Engineer: How does a nanobody grip a site that mixes exposed loop backbone, small hydrophobic patches and charges of both signs? The target is a cyanobacterial Na+-translocating membrane potential-generating system MpsC domain-containing protein.

Target sequence: MNSSALPTRGQLERTLSQRVQAFYRTQLGHQPSRVQCYIADGKITIVLEDSITKPEQLLMENGQEQLAEKVRSDLDKALHPQLSTMIQEIVGIKVVDIFSDATFDTGRSGTIVVLEEAPQLRESQPKRSREENAGVSDE

Starting nanobody: QVQLVESGGGLVQPGRSLRLSCAASGYISSDGWLAWYRQAPGKQRELVASIDDEGEPYYADSVKGRFTISRDNGKNTVYLQMNSLKPEDTAVYYCNVINSKYWGQGTQVTVSS

In silico complex, binder last:
Amino acid sequence: MNSSALPTRGQLERTLSQRVQAFYRTQLGHQPSRVQCYIADGKITIVLEDSITKPEQLLMENGQEQLAEKVRSDLDKALHPQLSTMIQEIVGIKVVDIFSDATFDTGRSGTIVVLEEAPQLRESQPKRSREENAGVSDE
Amino acid sequence: QVQLVESGGGLVQPGRSLRLSCAASGYISSDGWLAWYRQAPGKQRELVASIDDEGEPYYADSVKGRFTISRDNGKNTVYLQMNSLKPEDTAVYYCNVINSKYWGQGTQVTVSS
């Protein structure tokens, strides 16, 4: 279906990024400095920059790495139901699974959201004859 | 959980107007895209209009310039103003979150002499 009323991939990704950033600020009192959301088929990848909270950082600084990792794991588990609901409200497709992990070294967090199916999006510009002849690559 | 209920349909003459309403029966986030769809007998349901989380509207070509979607921030309600109605607009109209597969009862709009 080609409809001008469907969102584009970029429009949904932008809405997701804005809402995920606000979600973490509200829920954890710490706003990531950047949120990147990417929709590919039936999955959403969410990458947070600067996502480690001050309490978690303090634990790491005091050599309590295993506790910090447990705190992050438990926070993610506690937040997944609400995150799932928010995502479903934005994209209109049921969330069937969520996976999260974080790296304390760089302060990044990653989440993969699995949707029941790919959301319907406004058709991208039709491919013309970009089947690029199977040109021989020297490199 | 949240139930969306459509209202405002009816029988009208061509060229007239109708305003449809869609109300949520619980908390509904203003973060998603809300949309109006319609389904005529024997046809597939089609997307008519949508409104994003910032209030920007989008329309199917068949209704652009005649229909207006809007959102009442204070009442958790979305509207579809349908002007210059044509017999081809006859359908059951549904509101929903964009891409959702969970449908309410809809509201019948019939445009006929």

Analyst: It has to match polar groups while covering the greasy ones. All structures and binding effects here are computed, not measured. Numbering runs sequentially along each chain, without an antibody scheme.

Engineer: Mutations always refer to the binder. What about Asp31 to Glu, Glu54 to Gln and Ile98 to Phe?

Analyst: Together they are predicted to diminish binding sharply. Asp31 in CDR1 had a salt bridge to target Arg19, Ile98 in CDR3 lay against target Pro7, and Glu54 had no steady partner. Larger side chains may fit poorly, but no reliable pose emerges to show it.

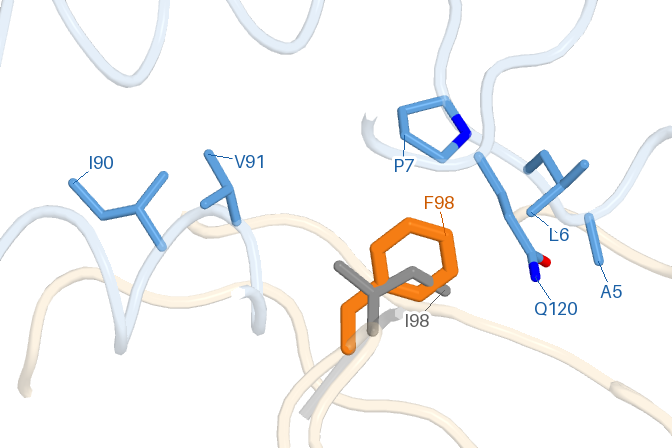
Ile98 to Phe near target Leu6, Pro7 and Ile90, with old side chains gray, new ones orange and target residues blue. The close-ups each come from a single predicted structure, whose polar contacts are dashed; the description keeps to bonds found in a majority of the models.

Engineer: And Lys101 to Thr alone?

Analyst: That is predicted to diminish binding. This CDR3 lysine paired with target Glu117, and short, neutral threonine cannot form a salt bridge. That is a plausible cause, though the variant's placement is uncertain.

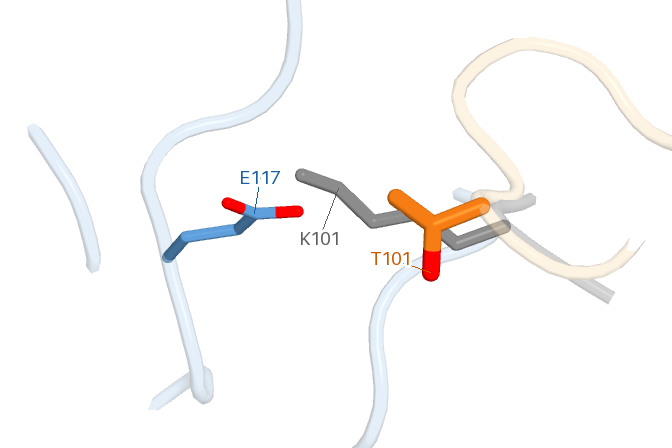
Lys101 to Thr beside target Glu117.

Engineer: How do Gly32 to Ile, Glu56 to Lys and Tyr59 to Asn fare?

Analyst: They are predicted to boost binding and become the running best. Ile32 rests on target Glu89, which glycine only grazed. In CDR2, Asn59 makes a backbone hydrogen bond to target Ser4, where tyrosine hardly made contact. Position 56 has no stable partner either way. No single mutation can take the credit.

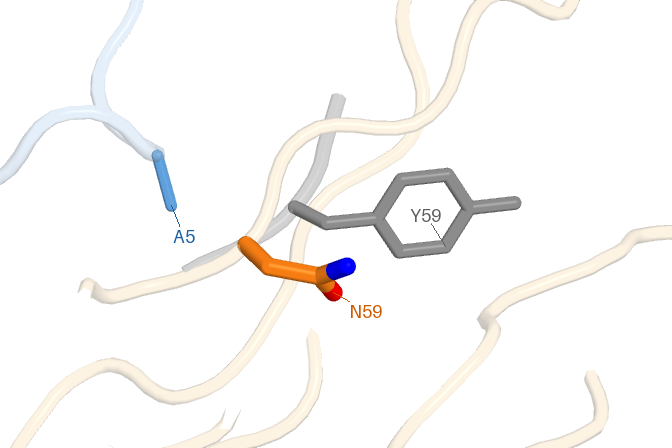
Tyr59 to Asn beside target Ala5.

Engineer: Next, Ser50 to Trp, Tyr58 to Ser and Ser100 to Ala?

Analyst: This round is predicted to diminish binding greatly. Ser50 hydrogen-bonded to the backbone of target Ala5, while Tyr58 covered Ala5 and Arg122 and bonded to Gln11. Ser100 merely brushed target Gly92. With no dependable pose, I can only infer that tryptophan crowds the site or serine falls short.

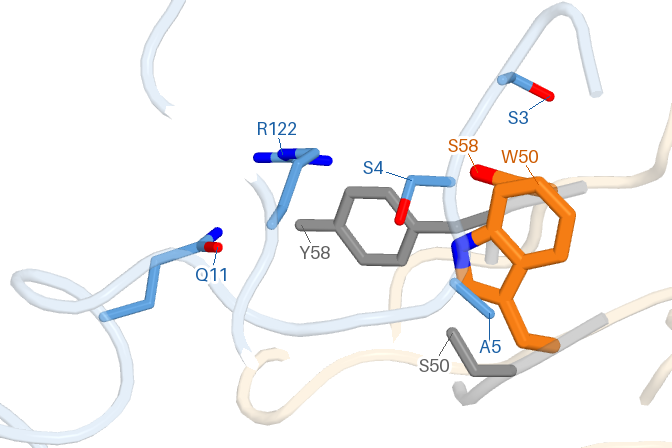
Ser50 to Trp and Tyr58 to Ser near target Ala5, Gln11 and Arg122.

Engineer: What of Asp31 to Tyr, Trp33 to His and Tyr58 to Arg?

Analyst: Again the set is predicted to diminish binding sharply. Trp33 spread across target Leu6, Pro7 and Gln11, and histidine offers less hydrophobic surface. Asp31's salt bridge and Tyr58's ring also go. The complex is too uncertain to separate these effects.

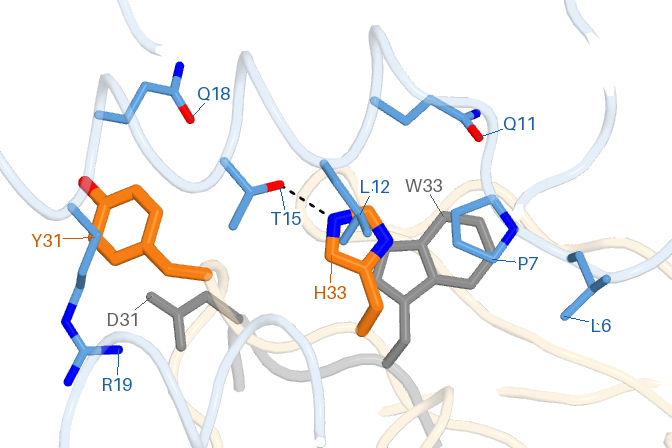
Trp33 to His and Asp31 to Tyr near target Pro7, Gln11 and Arg19.

Engineer: Suppose Asp31 to Glu, Tyr58 to Arg and Ser100 to Tyr?

Analyst: Those are predicted to diminish binding by a wide margin. Glu31 keeps the bridge to target Arg19 but leaves Thr15, and Tyr100 still just grazes target Gly92. Arg58 loses the bond to target Gln11 and brings positive charge close to Arg122, so repulsion may contribute.

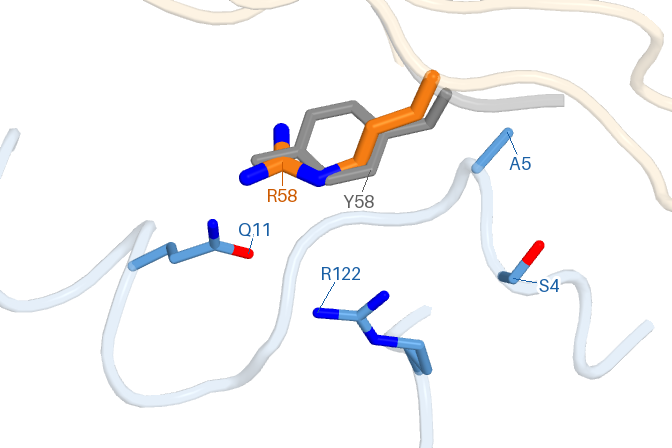
Tyr58 to Arg near target Ala5, Gln11 and Arg122.

Engineer: What does Ile32 to Ala do?

Analyst: It is predicted to boost binding, giving a new running best. Alanine scarcely reaches target Glu89, but binder Ser29 now lies against it, and binder Asp31 meets target Ile90, although Trp33 leaves target Leu6. A smaller side chain may let CDR1 settle better.

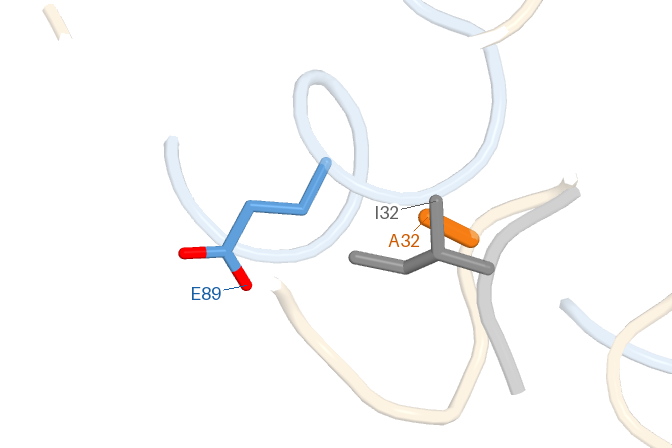
Ile32 to Ala beside target Glu89.

Engineer: Then Tyr27 to Phe, Asp31 to Ala and Asp53 to Gly?

Analyst: The trio is predicted to boost binding and is carried forward. Phe27 leans on target Glu89, which tyrosine only skimmed. Ala31 gives up the salt bridge but stays against target Arg19 and Ile90, while binder Ser30 gains a hydrogen bond to Arg19. Gly53 drops the bond to target Thr15. Closer CDR1 packing may outweigh those polar losses.

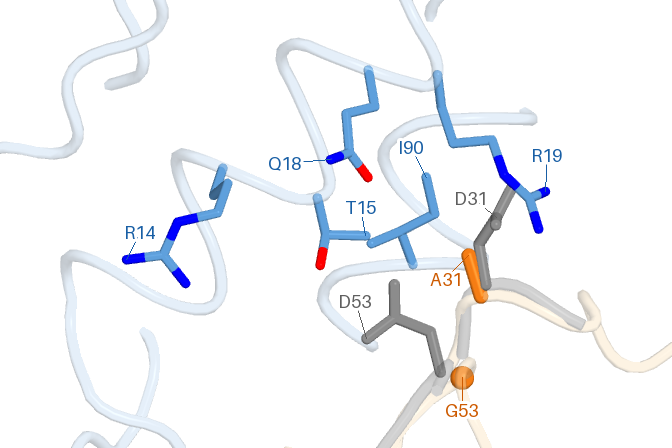
Asp31 to Ala and Asp53 to Gly near target Thr15, Arg19 and Ile90.

Engineer: How about Ser30 to Asn, Ser50 to Asp and Lys101 to Asp?

Analyst: These are predicted to diminish binding severely, and no trustworthy pose results. The serines bonded to target Arg19 and Ala5. Asp50 might bury a charge, and Asp101 might repel target Glu116 and Glu117, which the lysine by now only brushes.

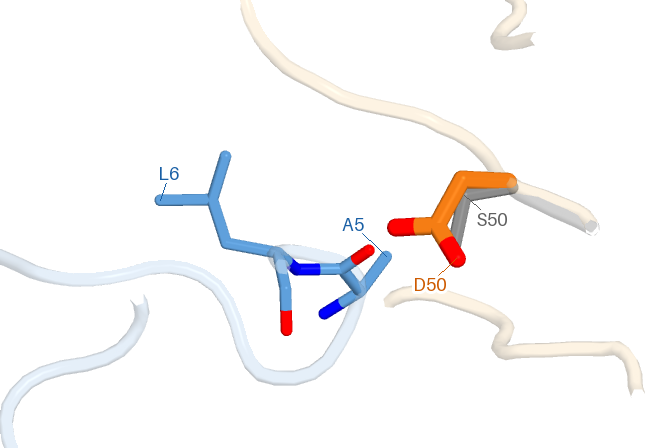
Ser50 to Asp near target Ala5 and Leu6, with the variant laid onto the earlier design's pose.

Engineer: And Phe27 to Tyr, Ile98 to Leu and Lys101 to Leu?

Analyst: That combination is predicted to diminish binding. Tyr27 and Leu98 retain their contacts with target Glu89 and Pro7, and Leu101 grazes Glu117. Elsewhere, binder Leu47 and Asn59 lose target Ser3 and Ser4, though Tyr58 gains packing on Gln11. The local contacts do not explain the decline.

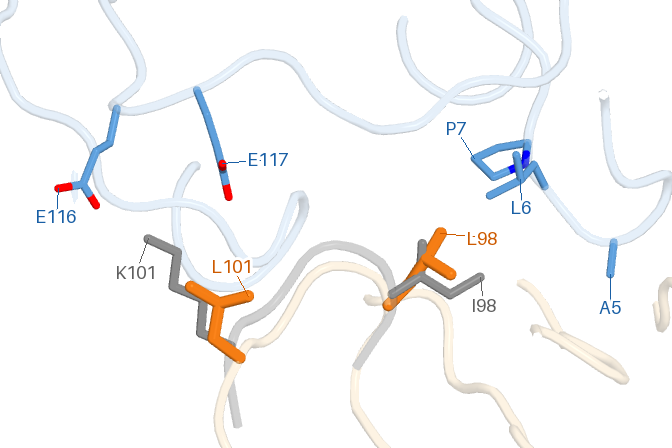
Ile98 to Leu and Lys101 to Leu near target Pro7, Glu116 and Glu117.

Engineer: What happens with Ser30 to Asp?

Analyst: It is predicted to leave binding about unchanged, so serine stays. The hydrogen bond to target Arg19 becomes a salt bridge, but the cost of stripping water from the charges may cancel the added attraction.

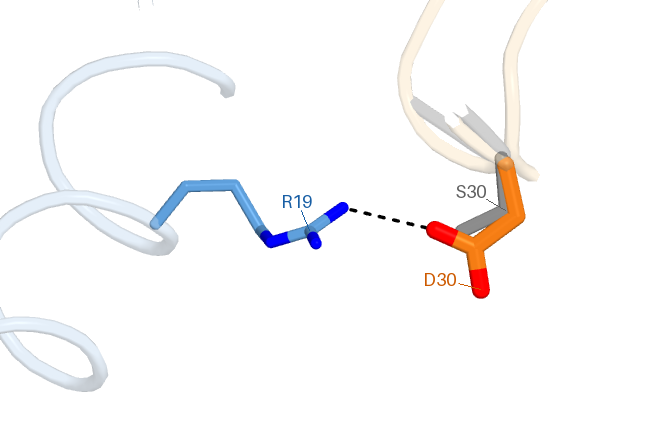
Ser30 to Asp beside target Arg19.

Engineer: Take Ser30 to Met, Ala32 to Lys and Asn99 to Ala.

Analyst: They are predicted to diminish binding heavily, leaving no credible pose. Asn99 in CDR3 bonded to the backbones of target Val91 and Gln120 and nestled against Ile93 and Pro119. Alanine lacks that polar side chain, methionine is a poor partner for target Arg19, and lysine adds bulk to CDR1. Any could matter.

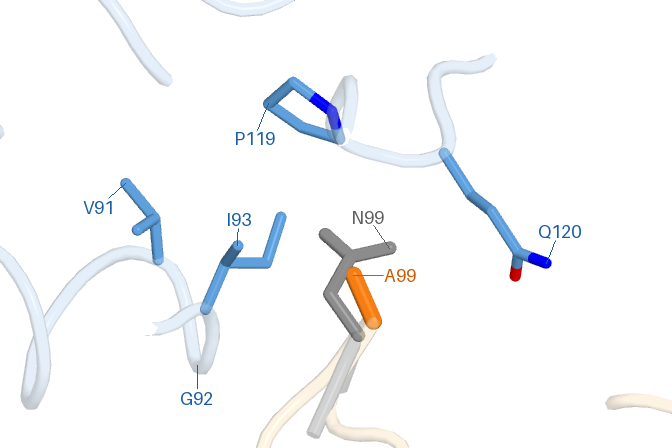
Asn99 to Ala among target Val91, Ile93, Pro119 and Gln120.

Engineer: What about Ala31 to Leu, Tyr58 to Met and Asn99 to His?

Analyst: This group is predicted to diminish binding greatly, even though His99 preserves asparagine's contacts. Met58 loses the bond to target Gln11, and Leu31 trades target Ile90 for Met86. Binder Trp33 gains target Leu12 and Ile90, but Phe27 and Ser30 lose their partners, suggesting that CDR1 is displaced.

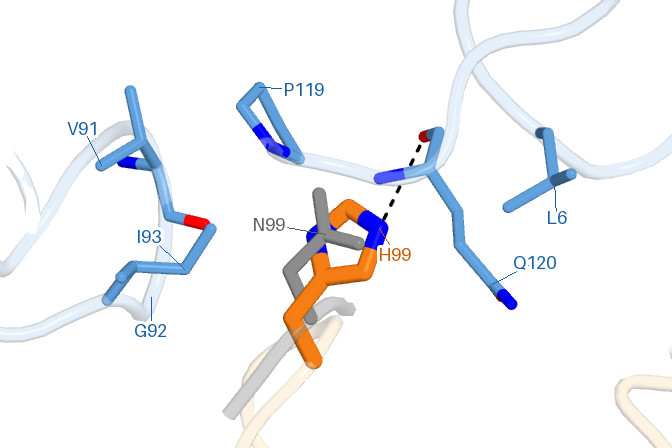
Asn99 to His among target Val91, Ile93, Pro119 and Gln120.

Engineer: And Tyr58 to Ile by itself?

Analyst: Alone, it is predicted to diminish binding. Isoleucine still covers target Ala5 but cannot hydrogen-bond to Gln11. Binder Ser50 and Asn59 also lose contacts, while Trp33 and Asp61 gain bonds to target Thr15 and Ser4. Tyrosine's ring and hydroxyl probably help seat CDR2.

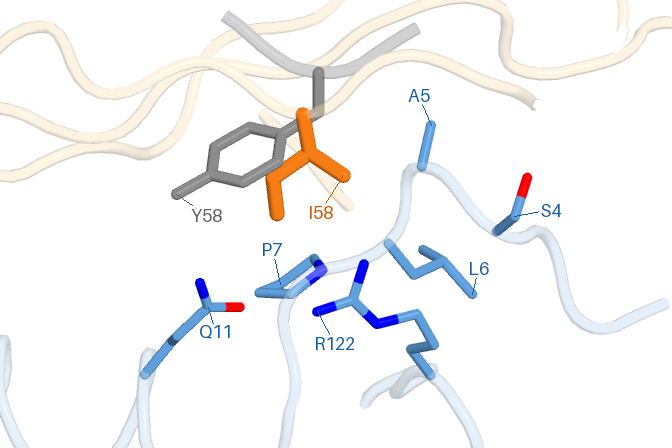
Tyr58 to Ile near target Ala5 and Gln11.

Engineer: How do Phe27 to Tyr, Tyr58 to Phe and Asn59 to Pro compare?

Analyst: They too are predicted to diminish binding. Tyr27 stays on target Glu89, and Pro59 keeps the backbone bond to target Ser4. Phe58 touches target Ala5 and Gln11 without a hydrogen bond, while binder Leu47 and Ser50 lose some packing. The missing hydroxyl is a suspect, but is not isolated here.

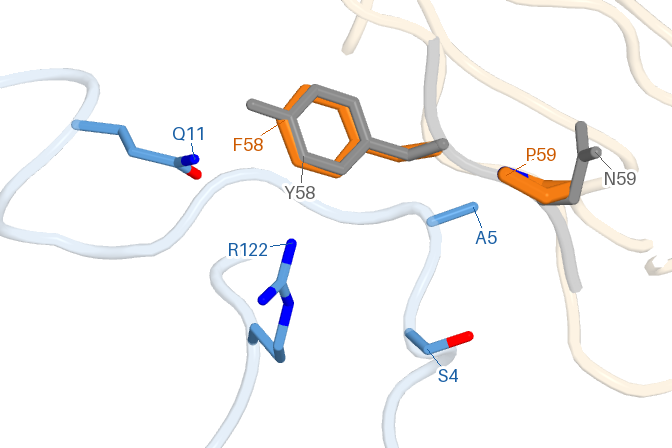
Tyr58 to Phe and Asn59 to Pro near target Ser4, Ala5 and Gln11.

Engineer: What of Ser29 to Tyr, Ser50 to Gly and Tyr58 to Phe?

Analyst: The three are predicted to diminish binding, and the nanobody docks differently. Tyr29 meets target Leu28, Leu75 and Ala78 instead of Glu89, Phe58 moves to target Gln64 and Leu67, and Gly50 holds nothing steadily. Removing two hydroxyls that bonded to the target may release the original pose.

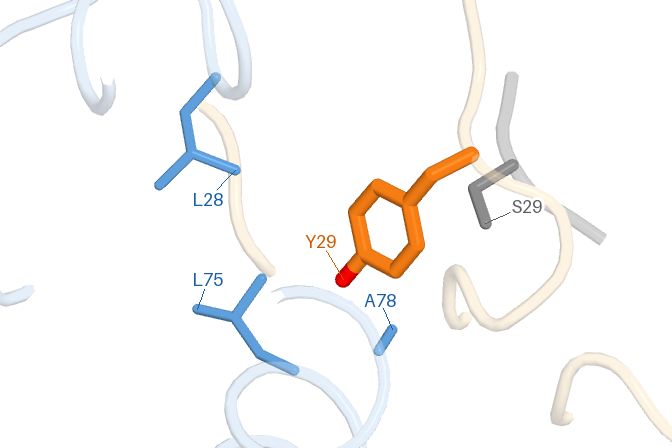
Ser29 to Tyr near target Leu28, Leu75 and Ala78, with the two designs superimposed.

Engineer: Which design is best overall?

Analyst: The one carrying Phe27, Ala31, Ala32, Gly53, Lys56 and Asn59. These mutations are predicted to boost binding greatly over the start, with moderate confidence in the interface.

Final nanobody: QVQLVESGGGLVQPGRSLRLSCAASGFISSAAWLAWYRQAPGKQRELVASIDGEGKPYNADSVKGRFTISRDNGKNTVYLQMNSLKPEDTAVYYCNVINSKYWGQGTQVTVSS

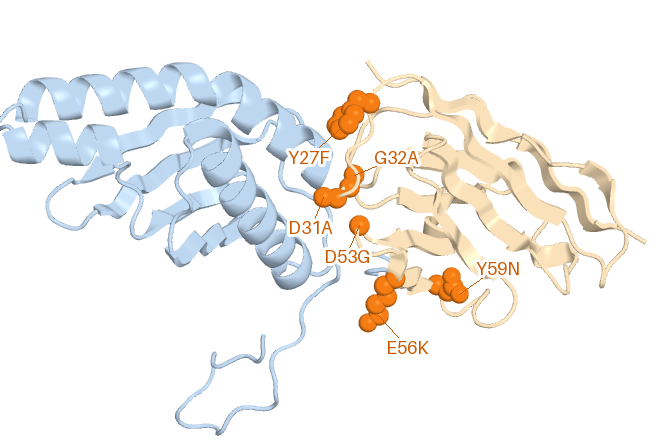
The final complex, with the target pale blue, the binder pale orange and side chains that differ from the start as orange spheres.

Engineer: So what does this target want?

Analyst: The predictions favor tyrosine at binder position 58, covering target Ala5 and bonding to Gln11. Around it, Leu47, a small polar Ser50 and the backbone of Asn59 hold the target's N-terminal loop, while hydrophobic Trp33 and Ile98 cover target Pro7. Binder position 99 suits a polar side chain that reaches the backbones of target Val91 and Gln120, and lysine is worth keeping at 101.

In CDR1, they favor Phe27 and Ser29 against target Glu89, serine or aspartate at 30 for target Arg19, and small residues at 31 and 32. Avoid replacing Tyr58, particularly with a positive charge near target Arg122. Be wary of bulk at 31 or 50 and of acid at 50 or 101, though those warnings rest on combined mutations.